A minibinder against a family 25 glycosyltransferase from Edwardsiella ictaluri

Target, possibly one domain of the protein: MYLTKGEIGCSLSHLRIYQKIISEDLPYALILEDDAILHDDLSEVIHAIENVIDKEKSHAYLLYKTNCVYSNKEIKLSEKYSLYESNAPTYTHGYVVTNKTARLITEINTPVRLEADAWRNFYFEKNIRSYSLNIDLITSRDQSKENSTIEEERLSRSPRQISLRENIDRKNSFVKFYHKIFRRPFLKKIRQN

Starting binder: MRLRIELEDGRLRVEAPSDDPRLLMVIDSNGEEVFRATLVNSEAEVPLPRGGIYPIVIAYRRR

Structure prediction before any mutation:
Amino acid sequence: MYLTKGEIGCSLSHLRIYQKIISEDLPYALILEDDAILHDDLSEVIHAIENVIDKEKSHAYLLYKTNCVYSNKEIKLSEKYSLYESNAPTYTHGYVVTNKTARLITEINTPVRLEADAWRNFYFEKNIRSYSLNIDLITSRDQSKENSTIEEERLSRSPRQISLRENIDRKNSFVKFYHKIFRRPFLKKIRQN
Amino acid sequence: MRLRIELEDGRLRVEAPSDDPRLLMVIDSNGEEVFRATLVNSEAEVPLPRGGIYPIVIAYRRR
């Protein structure tokens, strides 16, 4: 197992939510972690997302900024707010997920083998597209403390755990090559600070 | 008449002034569902579970 106990627990918590979305046939859900900090305009942006969301699209909408996005892959929500497809986003402290994405991540990660925020792996394995917001509306109370605990567990990984993760990454080689040749040249990657 | 979500001092408050049912779920650090409400022109306030970093779910239904 590549994952730490904390990563497994986090993935299981999100998977239980996905299972609820599926079993109750919810078209989408806003998912918040308990350390989320909610900023003004969240209600406005959720309303705007509800007007454009399609439960059958394999999308996730991260309600915070991520490092690198594709500027030519925009979902405009209002004059102030836009979503941009993100290259390799992280975290799961506040996001909207479609029913389709909940089904696909459940297929990928049952039994658990990837982190809850393995958005780039989800993209390569099932074409799940993550979009990040151009303005932080949900942030995390203490990411540095949370990251230190998870990072300590990651640094203690055995050689076998490292090899298992490399094996997972190797299986994505064909899809990564396809992306590099056939999709990436048509994307305009910019830094979102 | 907007959905309002507030998270302060370990309390989650959701105001759902809509005829469309809104599902609120809270899942604790053990992965157990500790709170559930279907909100129709109503509100809920729930203390958050303590412990690790686990998701709190606000799920939405549409007719």
């Amino acid at each position: 197992m590549y994952l730490t106990k904390g990563e497994i627990g986090c993935s299981l918590s999100h998977l239980r939510i996905y299972q609820k979305i599926i079993s109750e046939d919810l078209p989408y859900a806003l998912i918040l972690e308990d350390d989320a900090i909610l900023h003004d305009d969240l209600s406005e942006v959720i309303h705007a997302i509800e007007n454009v969301i399609d439960k059958e699209k394999s999308h996730a909408y991260l309600l915070y900024k991520t490092n690198c996005v594709y500027s030519n892959k925009e979902i405009k929500l209002s004059e102030k707010y836009s979503l941009y497809e993100s290259n390799a986003p992280t975290y799961t402290h506040g996001y909207v997920v479609t029913n389709k994405t909940a089904r696909l991540i459940t297929e990928i990660n049952t039994p658990v083998r990837l982190e809850a925020d393995a958005w780039r792996n989800f993209y390569f394995e099932k074409n799940i597209r993550s979009y990040s917001l151009n303005i932080d509306l949900i942030t995390s109370r203490d990411q540095s403390k949370e990251n230190s605990t998870i990072e300590e567990e990651r640094l203690s990984r055995s050689p076998r755990q490292i090899s298992l993760r490399e094996n997972i990454d190797r299986k994505n080689s064909f899809v990564k090559f396809y992306h590099k040749i056939f999709r990436r040249p048509f994307l305009k990657k910019i830094r979102q600070n | 008449m907007r959905l309002r979500i507030e998270l302060e001092d370990g309390r989650l408050r959701v105001e759902a002034p809509s005829d469309d049912p809104r599902l609120l779920m809270v899942i604790d650090s053990n992965g157990e569902e500790v709170f559930r409400a279907t909100l129709v022109n109503s509100e809920a306030e729930v203390p958050l579970p303590r412990g690790g970093i686990y998701p709190i779910v606000i799920a939405y239904r549409r007719r």

The site centered on a target strand containing Leu30 and Leu32, which paired backbone to backbone with the binder's sixth strand. One neighboring helix presented Ile17, Lys20 and Glu24, while Leu38 led into another bearing Ser43, Glu44 and Glu50. All structures and outcomes here came from computation, and none was measured at the bench. Each mutant was made from the incumbent, the best binder up to that point, and compared with it.

1. P55V with R61K was predicted to be helpful. In the sixth strand, Pro55 had rested against the target's Ser13, His14 and Ile17; valine kept Ile17 and reached Ile31. Lys61 lost the arginine's salt bridge to target Glu24. Valine suits both a strand and a nonpolar surface, which may explain the gain, though neither mutation was tested alone. This mutant became the incumbent.

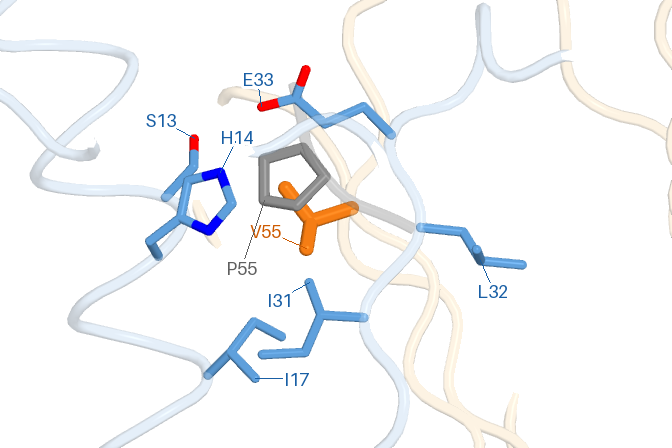
P55V, with the old side chain gray, the new one orange, and target residues including Ile17 and Ile31 blue. In every panel, a dashed line is a polar contact in that particular model; some don't hold up in repeat predictions, and the text doesn't count them.

2. R22M with R62H was predicted to be very harmful. Arg22, in the binder's third strand, had formed a salt bridge with target Glu50, whereas methionine found no lasting partner. Near the binder's end, position 62 lost only a faint touch on target Pro27, so the missing charge pair seemed the likelier cause.

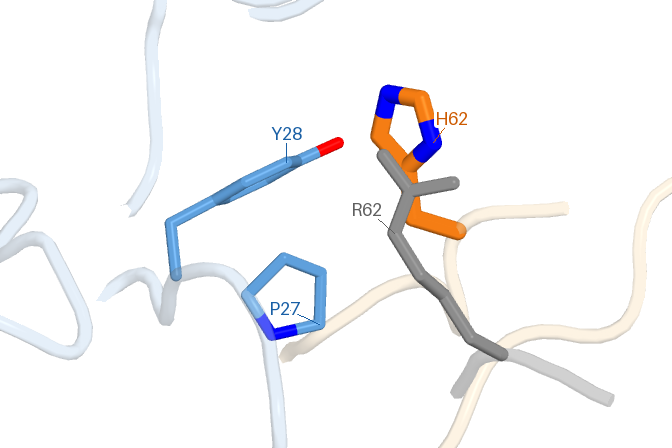
R62H beside target Pro27 and Tyr28.

3. Together, L48Y and I56L were predicted to be harmful. The new loop tyrosine lay against target Asp34 and hydrogen-bonded to its backbone. However, Leu56 lost the packing and backbone pairing that isoleucine had made with target Leu32. Isoleucine, branched close to the backbone, favors strands more than leucine does and may have held this segment in place.

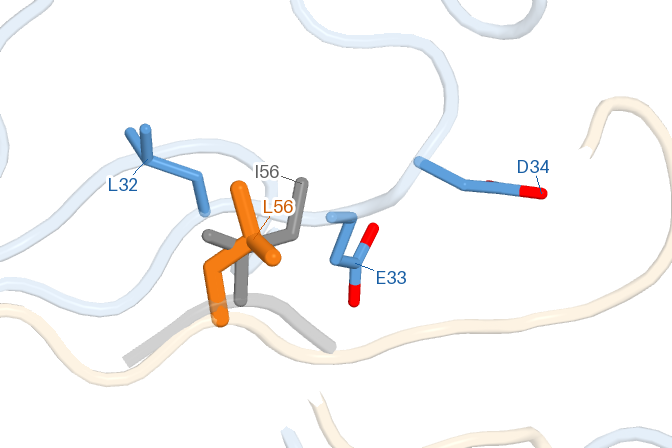
I56L near target Leu32, Glu33 and Asp34.

4. The pair L3N and I27W was predicted to be strongly harmful. Near the binder's start, Asn3 lost the leucine's backbone hydrogen bond to target Ser43. In the third strand, tryptophan still met the target's Ile17 and Lys20, but the binder shifted and its Ile5 left target Leu38. Either the bulky ring or the loss of a nonpolar side chain could have been responsible.

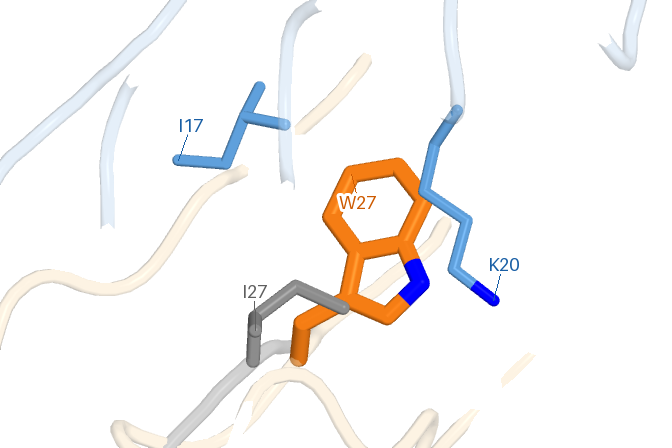
I27W against target Ile17 and Lys20.

5. L23R with M25K was predicted to be very harmful. Both put positive charges into the third strand. Arg23 lost the leucine's contact with target Leu26, and Lys25 left target Lys20 for a salt bridge with Glu24. The binder shifted, pulling its Ile5 off target Leu38. The new charge pair apparently could not repay the lost packing.

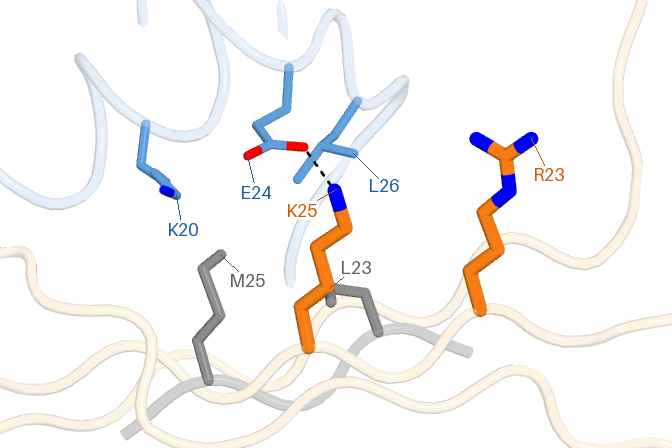
M25K and L23R near target Lys20, Glu24 and Leu26.

6. Combining L7F and N30Y was predicted to be severely harmful. Leu7, in the first strand, had nestled against the target's Asp34, Ala36 and Leu38; phenylalanine kept only Leu38. The loop's Tyr30 preserved a backbone hydrogen bond to target Arg16. The binder moved and lost its strand pairing with target Leu32 and Asp34, suggesting that at least one ring was too large.

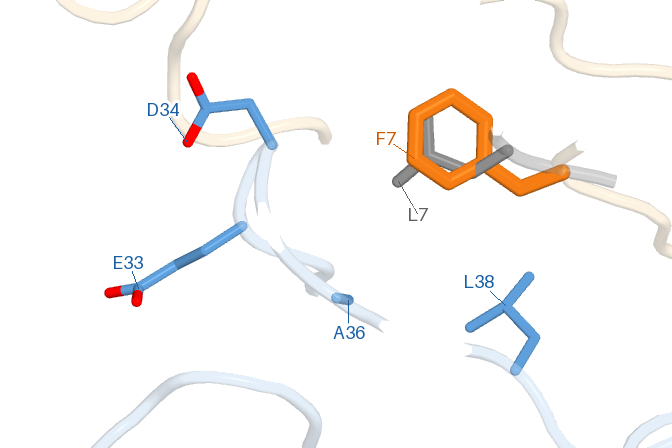
L7F near target Asp34, Ala36 and Leu38.

7. I5A alone was predicted to be very harmful. The first strand's isoleucine had packed against target Leu38, but alanine only grazed Leu38 and Leu42. The binder's Arg2 also lost contact with target Glu44 and His47. A methyl group was probably too small to fill this hydrophobic patch and steady the neighboring chain.

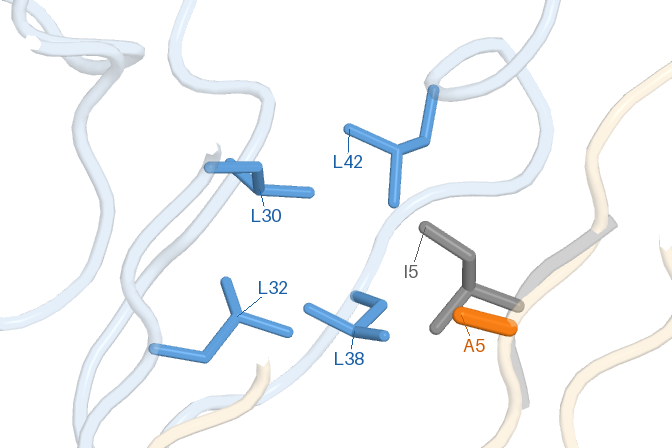
I5A facing target Leu30, Leu32, Leu38 and Leu42.

8. Y54R was predicted to be harmless, with no clear gain. In the sixth strand, tyrosine had leaned on target Asp34 and paired with its backbone; arginine lay against target Ser13 instead. This end of the strand seemed able to trade one contact for another. The incumbent, with Tyr54, was retained.

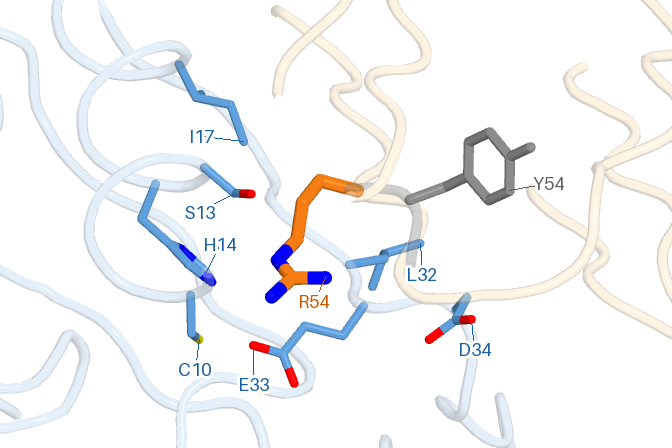
Y54R near target Ser13 and Asp34.

9. The mutation I58Y was predicted to be harmful. Isoleucine had joined the sixth strand to target Leu30 through both backbone hydrogen bonding and side-chain packing. Tyrosine kept neither and merely brushed the target's Tyr28 and Ala29. Its broad, polar-tipped ring probably fitted poorly where the strands met.

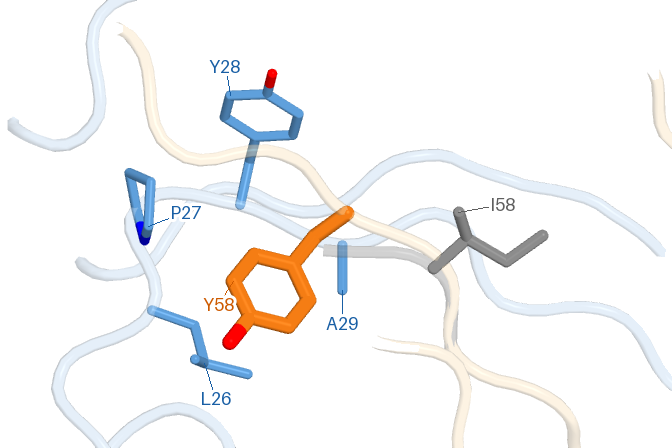
I58Y near target Tyr28 and Ala29, with the old binder superimposed on the new pose.

10. R36Y was predicted to be harmful. In the fourth strand, a salt bridge to target Glu24 gave way to a hydrogen bond, and the binder's Ile27 lost contact with target Lys20. Although the mutation removed a positive charge from beside that lysine, the attraction to Glu24 appeared to be worth more.

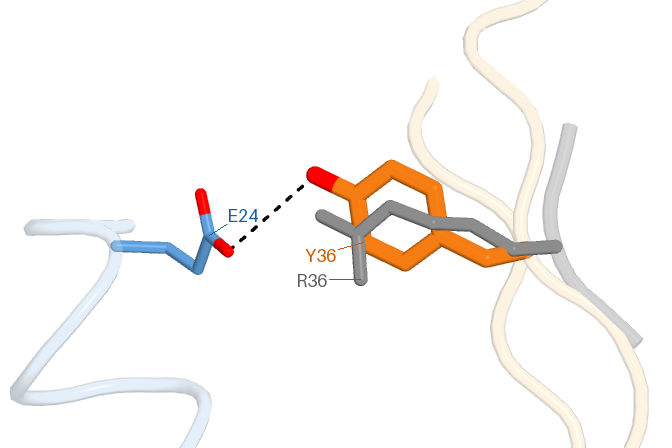
R36Y beside target Glu24.

11. E33Q was predicted to be harmful. The binder's loop glutamate had formed a salt bridge with target Lys20, which the similarly shaped but neutral glutamine scarcely reached. The binder's Ile27 also slipped from target Ile17. Losing the charge with no firm polar contact to replace it was a plausible cause.

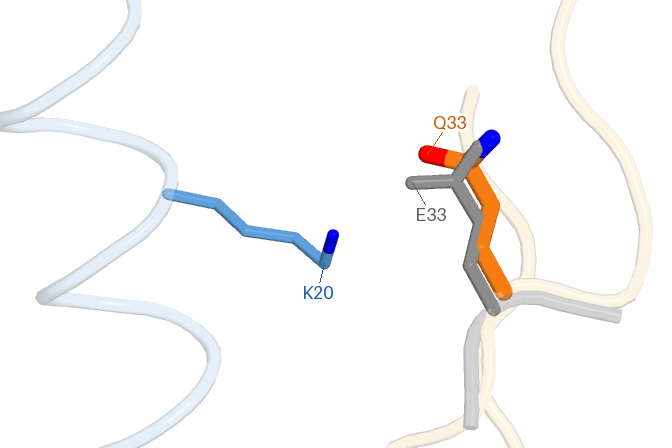
E33Q beside target Lys20.

12. At the same position, E33F was predicted to be very harmful. Phenylalanine lay against target Lys20 but could offer its amino group neither a salt bridge nor a conventional hydrogen bond. The binder's Ile27 lost its own contact with that lysine. Nonpolar bulk seemed a poor substitute for a polar partner.

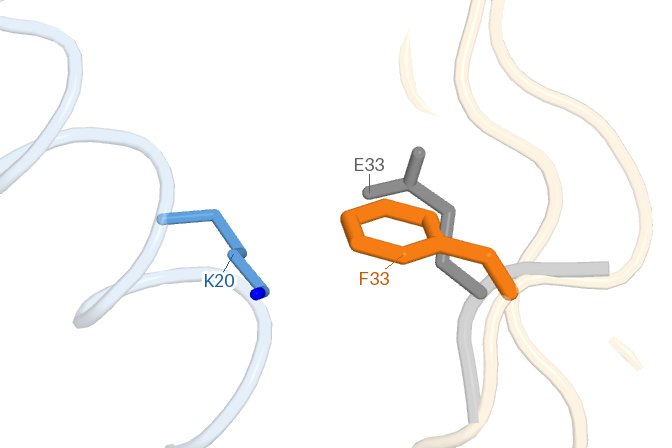
E33F against target Lys20.

13. L3A with I58M was predicted to be strongly harmful. Methionine preserved the sixth strand's packing and backbone pairing with target Leu30. Alanine lost the backbone hydrogen bond to target Ser43, and the binder's Arg2 left target Glu44. The same losses had accompanied L3N, casting suspicion on the removal of Leu3, although it was never changed alone.

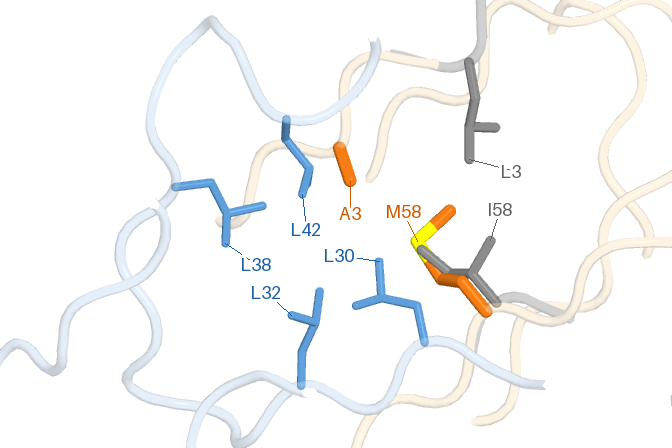
I58M and L3A near target Leu30, Leu32, Leu38 and Leu42.

14. E33T with Y60P was predicted to be helpful. Threonine replaced the salt bridge to target Lys20 with a hydrogen bond, keeping a polar link that glutamine and phenylalanine had lacked. At the end of the sixth strand, proline maintained the tyrosine's contact with target Tyr28 and added Pro27. Either mutation could have supplied the gain, and both passed into the new incumbent.

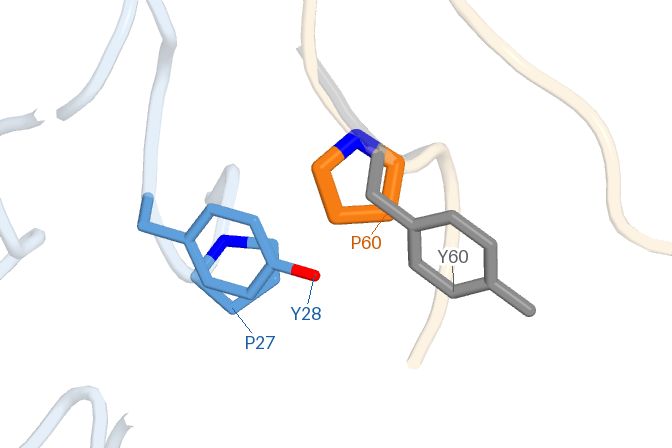
Y60P against target Pro27 and Tyr28.

15. I53S was predicted to be helpful. Both the old and the new loop residue only skimmed target Asp34, and the binder's Leu7 lost a backbone hydrogen bond to target Arg141, so the contacts did not explain the gain. A small polar residue may simply have suited this acidic edge better than isoleucine. The mutant became the incumbent.

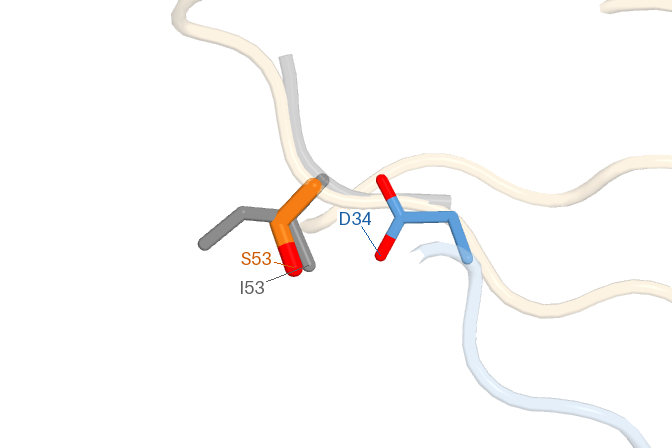
I53S beside target Asp34.

16. A59E was predicted to be very harmful. The sixth strand's alanine had tucked against the target's Leu26 and Ala29, whereas glutamate lay against Pro27. The binder shifted, losing the contact of its Ile5 with target Leu32 and the backbone pairing of its Tyr54 with target Asp34. This nonpolar niche probably could not accommodate a longer, charged side chain.

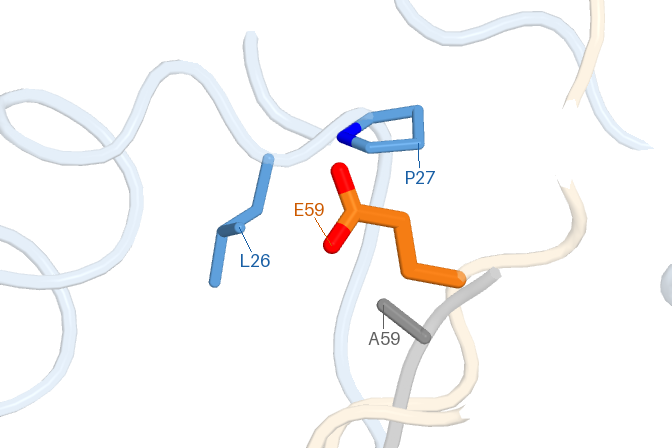
A59E near target Leu26 and Pro27, with the old binder superimposed on the new pose.

17. M25D with S53R was predicted to be harmless, leaving the outcome about level. Asp25 exchanged methionine's packing on target Lys20 for a salt bridge, and Arg53 formed salt bridges with target Asp34 and Asp35. Meanwhile, the binder's Leu23 left target Leu26, and its Lys61 lost a salt bridge to target Glu24 that the incumbent had regained. Gains and losses may have cancelled, and the incumbent stood.

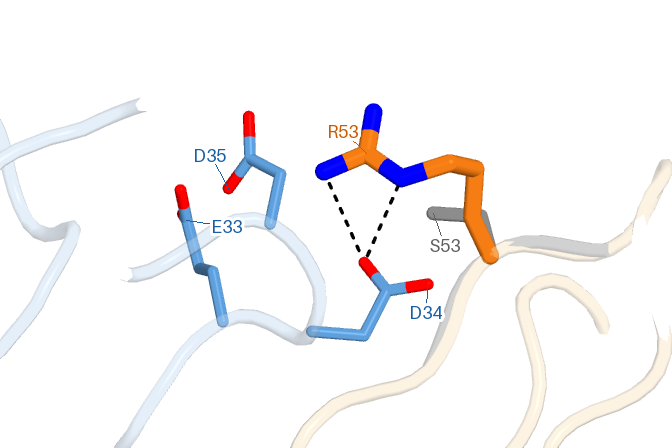
S53R near target Glu33, Asp34 and Asp35.

The best design overall came from mutant 15 and carried E33T, I53S, P55V, Y60P and R61K. It was predicted to be far better than the starting binder, with a confidently modelled interface.

Final binder: MRLRIELEDGRLRVEAPSDDPRLLMVIDSNGETVFRATLVNSEAEVPLPRGGSYVIVIAPKRR

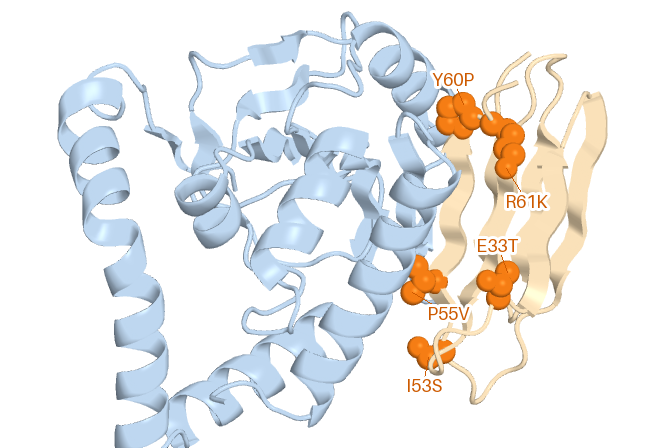
The final complex, with the target pale blue, the binder pale orange, and side chains that differ from the start shown as orange spheres.

The predictions favored a binder that paired a strand with target Leu30 and Leu32 and surrounded it with closely fitting nonpolar side chains. Isoleucine suited binder positions 56 and 58, and alanine suited the niche at 59. On one side, the binder's Ile5 and Leu7 covered target Leu38, with Leu3 bonded through its backbone to target Ser43. On the other, its Ile27, Val55 and Val57 met target Ile17, while Leu23 reached target Leu26 and Pro60 capped target Pro27 and Tyr28. Of these nonpolar positions, only 5, 58 and 59 were tested singly, so the case for the rest was less direct.

Around this core, the predictions favored arginine at binder position 36 for target Glu24, probably arginine at 22 for target Glu50, and a polar partner for target Lys20 at 33, either glutamate or, alongside Pro60, threonine. Positions 53 and 54 tolerated more variety, with serine preferred to isoleucine at 53. The changes to avoid were shrinking Ile5, putting a large ring at 58 or 33, forcing a charged side chain into 59, and giving up core packing or strand pairing for a new contact at the rim.